# Reading the Binding Edge of CheD

An aspartate stood out at this site, a negative charge amid the leucine and methionines of one helix. It belonged to our target, the chemotaxis protein CheD from Pseudomonas, and facing it was a 68-residue minibinder. Every structure and binding outcome here came from computation, not measurement.

Target sequence: MRLHTLLGSCVALVFWDPKRLLGGMCHFMLPQRRRRPGAVLDGRYAVEALELMFADMYRAGVSPEQFRVGMFGGGHMFPEAQSGHQAHVGLQNLSAAQRLIQLNGLRCDVRHVGGWGYRNLVFEVGSGRLQLDHMDSLQSPGQ

Starting binder: MKVKGGYLFVYSEEALERLLKSGKPADVKAAKKRAAELKKEAKNNPENKEAAKEAYEMYERVIKKHEQ

The predicted pose of the binder on its target:
Amino acid sequence: MRLHTLLGSCVALVFWDPKRLLGGMCHFMLPQRRRRPGAVLDGRYAVEALELMFADMYRAGVSPEQFRVGMFGGGHMFPEAQSGHQAHVGLQNLSAAQRLIQLNGLRCDVRHVGGWGYRNLVFEVGSGRLQLDHMDSLQSPGQ
Amino acid sequence: MKVKGGYLFVYSEEALERLLKSGKPADVKAAKKRAAELKKEAKNNPENKEAAKEAYEMYERVIKKHEQ
């Protein structure tokens, strides 16, 4: 089974258990949101994506610490001078992912994050193989 | 299979085949439950629909083969 994602400012975390040949990918677009009690979890938010992923790991009888983790994306998509003083979403997503890695005692052995452009990521669950193309196409924005 | 705005967590097809072949009836029940969860994900998350659908179809094929 091959999982694909395209990453600009979004971040993907890849999880692989080499013992069970079990794994997955989450692709989140924002760090977190304020939630009402009982709200349905939404994988677009990093905190909620990991809550959902960890629940599935525990149901499979595997703790999150048993996985090898890779982190990808969080790039800078456009010169956003018009965005003003707000931090870039890519940096916010990376900071959230790094904090979640630390808080949950995970070891991230593979990283390809930040910078400019898009990443095309492929993860093969059976082998744990990763293929990454970083399309750092900084076209002149002065059209 | 594209993963976007969500997540996917699965056994590889080979690993699932091995699990069911050597596993207990509880492993078959868990695999069926997981297939149902993936089916709900495909219905409820349009951006992750194609990946979730391919995953639950793989689970269903392996389960069906095991029960023959």

That aspartate was D56. Beside it, the binder's N-terminal stretch ran along the target's strands, pairing backbone to backbone.

## The paired strands and their surroundings

The first mutant carried L8→K, in the binder's strand, where leucine had offered only a backbone hydrogen bond to target M25. So, this mutant versus the start: it was predicted to bind far tighter, and it became the working design. K8 kept that bond and lay against target L3, while binder G5 gained a backbone bond to target R44. A long, flexible chain may have fitted better than a branched one.

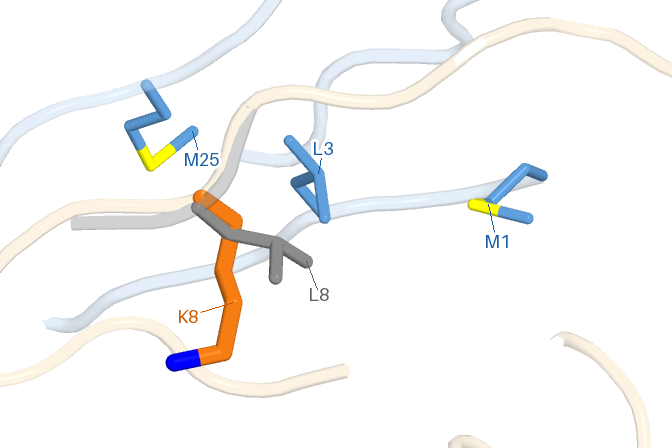
L8→K beside target M1, L3 and M25, with the old side chain gray, the new one orange and target residues blue. Throughout, dashed lines are the polar contacts of just the one model drawn; a bond that most other predictions lack is treated as absent in the text.

Next came K4→N, K8→M, E41→R and M58→Y together. K4 had touched target M29, K8 target L3, and M58 had grazed target M1; E41 had no steady partner. With these swaps in place, predicted binding was stronger, and all were carried forward. M8 retained the L3 contact, Y58 settled against target M1, N4 only brushed the surface and R41 stayed free. Better hydrophobic packing was plausible, but no single swap could be credited.

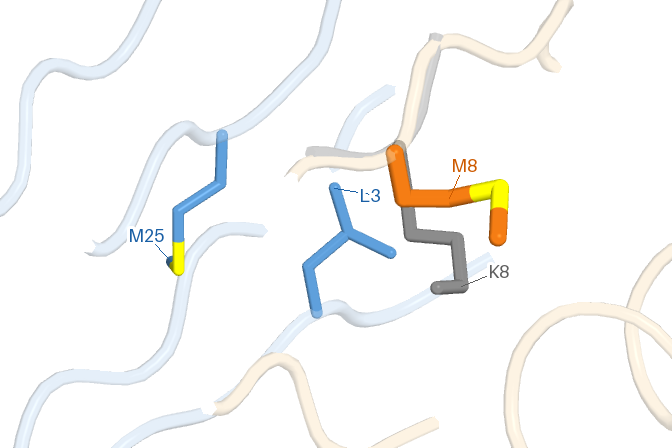
K8→M beside target L3 and M25.

Then came G6→D, M8→F, Y11→F and R34→L. G6 had paired with target H27, M8 had touched L3, Y11 had covered L22 and A60, and R34 had formed a salt bridge with D56. Introduced into the working design, they produced a large predicted loss. F11 kept its contacts, but F8 left L3, and L34 met D56 without a balancing charge. The missing bridge was one suspect among several.

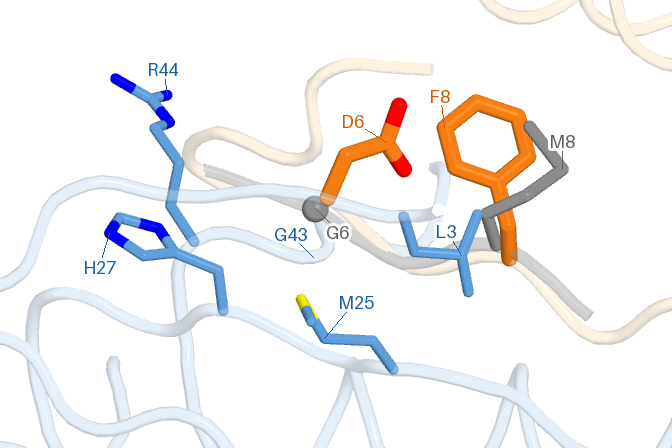
M8→F and G6→D near target L3, M25, H27, G43 and R44.

V3→I altered a loop residue resting on target L3 and M25, while A26→E lay outside the interface. The predicted affinity was essentially unaltered. I3 lost L3 but kept M25 and its backbone bonds, which perhaps mattered more.

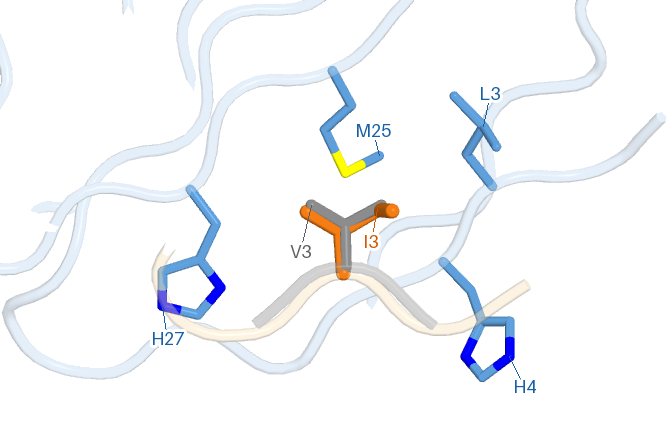
V3→I among target L3, H4, M25 and H27.

A52→L changed a residue in the binder's third helix with no lasting target contact. So, this mutant versus the working design: they were modelled to bind about equally. The leucine found no partner either.

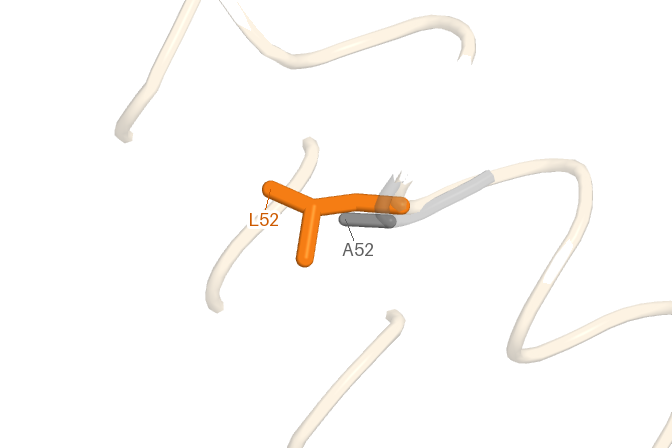
A52→L, with no target residue near enough to draw.

N4→L and M8→Y replaced a residue skimming target H27 and M29 and another leaning on L3. With both in place, computed binding was weaker. L4 now pressed against H27, but Y8 lost L3. A rigid ring may have suited position 8 poorly.

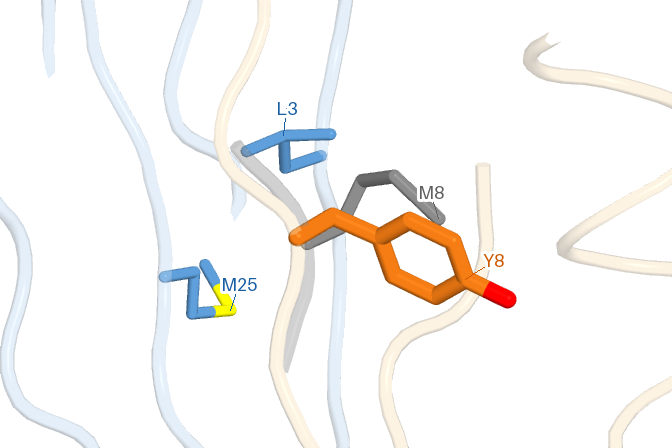
M8→Y beside target L3 and M25.

## The two ends of the strand

M1→K, V10→I, A15→E and R18→M arrived together. Binder M1 had nestled against target M1 and L3, V10 against M1 and V125, and A15 against L21; R18 had grazed K19 and L21. These swaps produced a large loss in predicted binding. The mutant could not be placed reliably on the target, so no contacts explained it, though new charges at hydrophobic contacts were a reasonable suspicion.

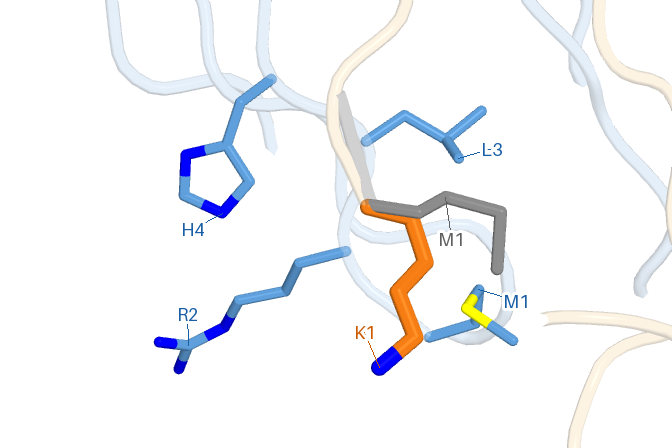
M1→K with target M1, R2, L3 and H4.

S12→K and E14→D sat where the binder's strand turned into a helix. Both old residues had touched target L21, and S12 had gripped its backbone through both main chain and hydroxyl. Predicted affinity was severely compromised. The binder shifted: K12 held nothing steadily, D14 just reached target R59, and binder R34 lost its salt bridge. The small serine had probably helped fix the alignment.

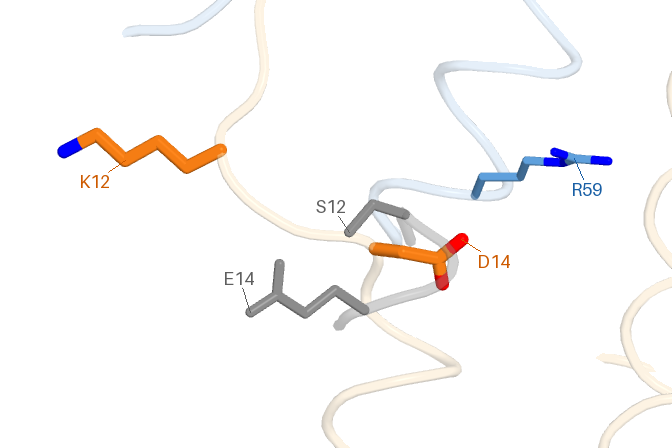
S12→K and E14→D with target R59, the old binder laid onto the new pose.

## The middle of the strand and the facing helix

Another mutant combined N4→Q, G6→F, M8→F and V10→T. N4 had brushed target H27, G6 had paired with its backbone, M8 had touched L3, and V10 had met M1 and V125. Set against the working design, it was predicted to bind more weakly. Yet Q4 gained hydrogen bonds to target T5, L6 and H27, and the other swapped positions kept their partners. Binder M1 slipped off target M1, but the contacts offered no clear explanation.

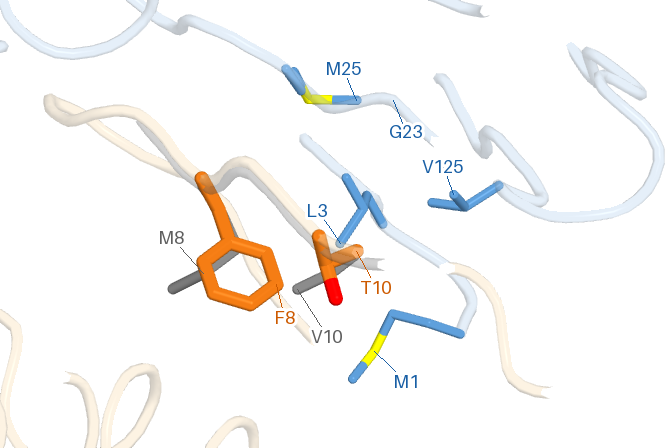
M8→F and V10→T near target M1, L3, G23, M25 and V125.

Then came K2→E, Y7→F, Y11→F and R18→K. K2 had touched target H4, Y7 had covered C26, L52 and M53 while hydrogen-bonding to D56, Y11 had met L22 and A60, and R18 had been marginal. With these in place, expected binding was about the same. E2 stayed on H4, K18 was free, and both rings kept their packing, suggesting that the hydroxyls were dispensable.

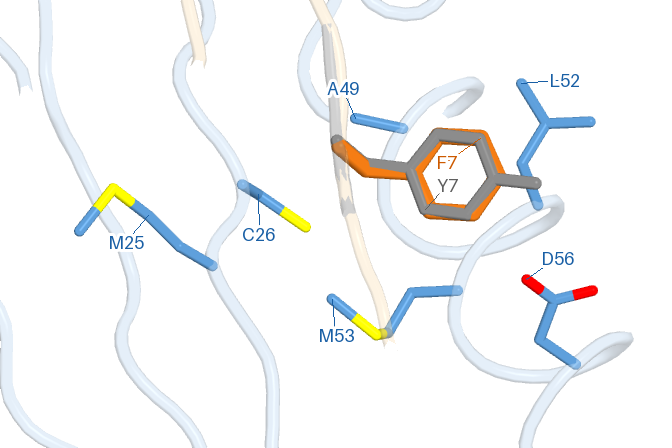
Y7→F among target C26, L52, M53 and D56.

G6→A and R34→Y changed the backbone partner of target H27 and the charged partner of target D56. Introduced into the working design, they produced a predicted loss. A6 kept its backbone bond, but Y34 hardly reached D56. This again pointed toward the salt bridge, although R34 was never swapped alone.

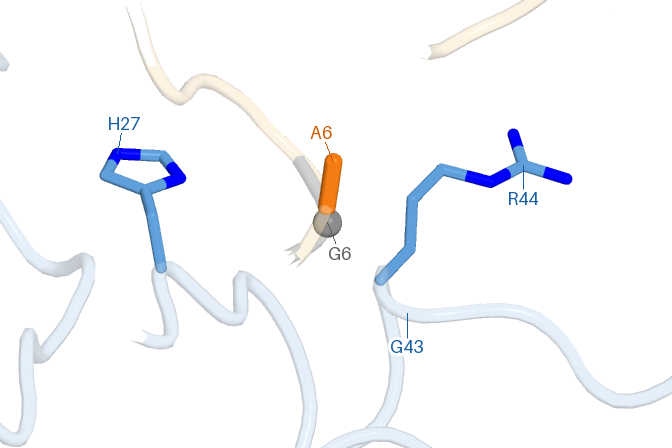
G6→A beside target H27, G43 and R44.

## The hydrophobic pocket

N4→Q, at a glancing contact, came with F9→L. F9 had filled a pocket lined by target L22, G23, M53, D56, M57, A60 and F67. The computed affinity was roughly unchanged. Q4 remained peripheral, and L9 reached all but G23 and A60, so a smaller hydrophobic group apparently sufficed.

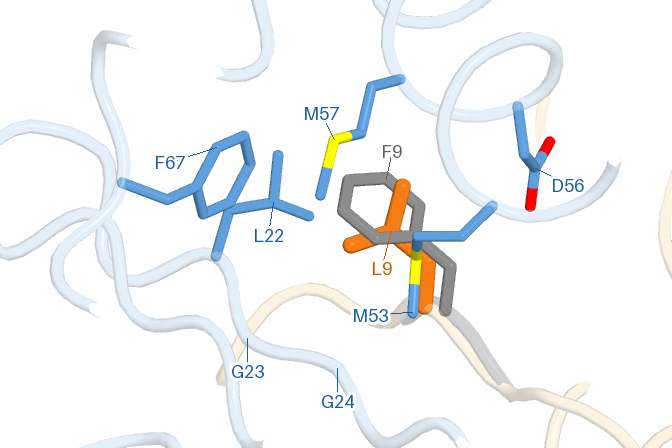
F9→L among target L22, G23, M53, D56, M57 and F67.

F9→Y changed the same pocket residue, alongside A15→S, where alanine had rested on target L21. So, this mutant versus the working design: it was predicted to bind far more weakly. S15 kept L21 and gained a bond to the backbone of target R20, but Y9 lost G23, A60 and F67. The pocket probably accommodated a hydroxyl poorly, though the swaps were not separated.

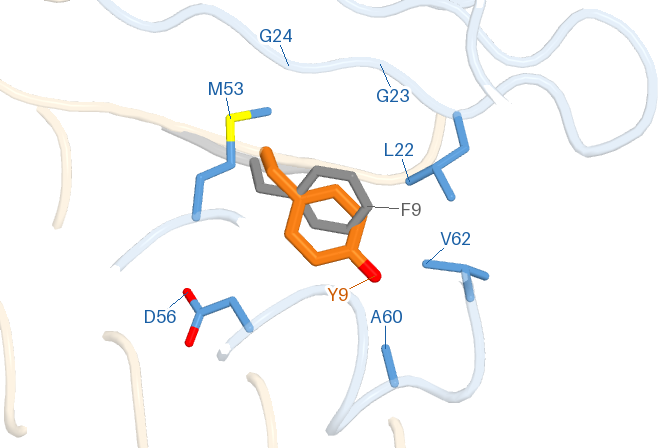
F9→Y among target L22, G23, M53, D56, A60 and V62.

## From the N-terminus along the strand

M1→H, alone, replaced the binder methionine lying against target M1 and L3. With it in place, modelled binding was much weaker. Histidine kept the same partners and backbone bonds, so the contacts did not explain this. Perhaps a polar ring matched that greasy patch less well.

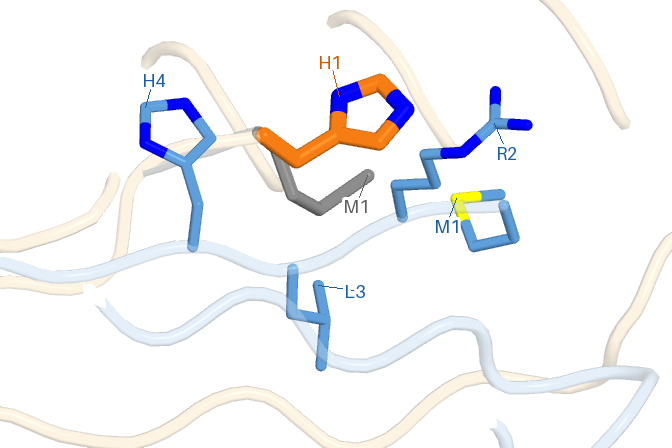
M1→H beside target M1, R2, L3 and H4.

G6→M and Y7→D changed the glycine paired with target H27 and the tyrosine spanning C26, L52, M53 and D56. Introduced into the working design, they produced a predicted gain, and both were kept. M6 retained the backbone bond, while D7 held only L52 and sat near the like-charged D56; binder M8 also lost target L3. Those contacts hardly explained a gain. New hydrogen bonds from the backbones of binder K2 and G5 hinted at better strand seating, but had also appeared in unimproved mutants.

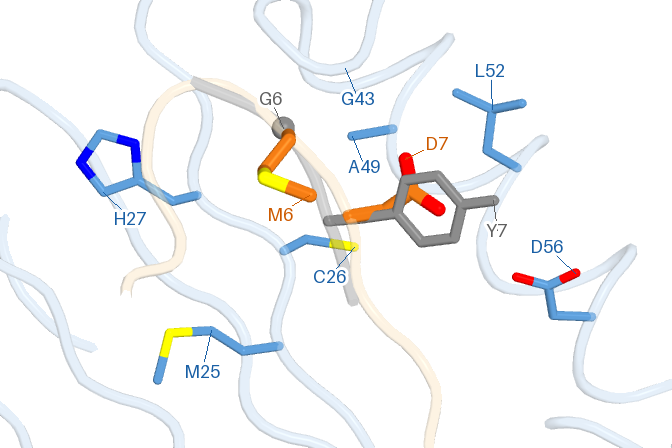
Y7→D and G6→M near target C26, H27, G43, L52 and D56.

M1→K, F9→Y, V10→R and S12→N changed the binder's contacts with target L3, the pocket, V125 and L21, respectively. Predicted affinity was badly compromised. No dependable arrangement of the complex emerged, leaving the cause uncertain, although the first three swaps all made hydrophobic contact residues more polar.

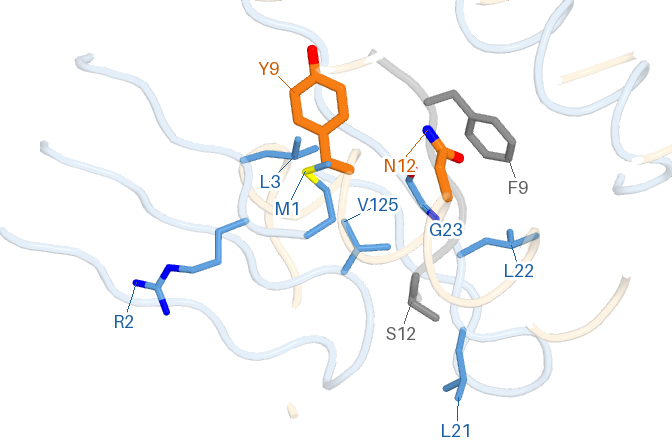
F9→Y and S12→N near target L21, L22, G23 and V125, the mutant laid onto the earlier design's pose.

## The whole interface

The best design was the one that took up G6→M and Y7→D, and it was predicted to bind far better than the start. Overall, it carried K4→N, G6→M, Y7→D, L8→M, E41→R and M58→Y.

Final binder: MKVNGMDMFVYSEEALERLLKSGKPADVKAAKKRAAELKKRAKNNPENKEAAKEAYEYYERVIKKHEQ

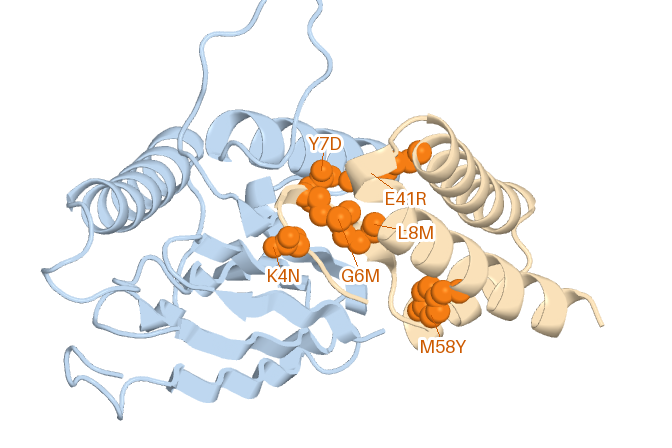
The final complex, with the target pale blue, the binder pale orange and side chains differing from the start as orange spheres.

What did CheD want, then? The predictions favored an extended binder backbone paired with target R2, H4, L21, G23, M25 and H27. Along it, they favored methionine at binder position 1, valine or isoleucine at 3, phenylalanine or leucine at 9, and flexible lysine or methionine at 8. On evidence from combined swaps, they also favored keeping V10 against target V125, S12 bonded to target L21, and R34 opposite target D56. Position 7 needed no ring, at least with methionine at 6.

They disfavored histidine or lysine at position 1 and, less certainly, rings at 8, tyrosine in the pocket, larger residues at 12, and any swap that removed the salt bridge to that conspicuous aspartate.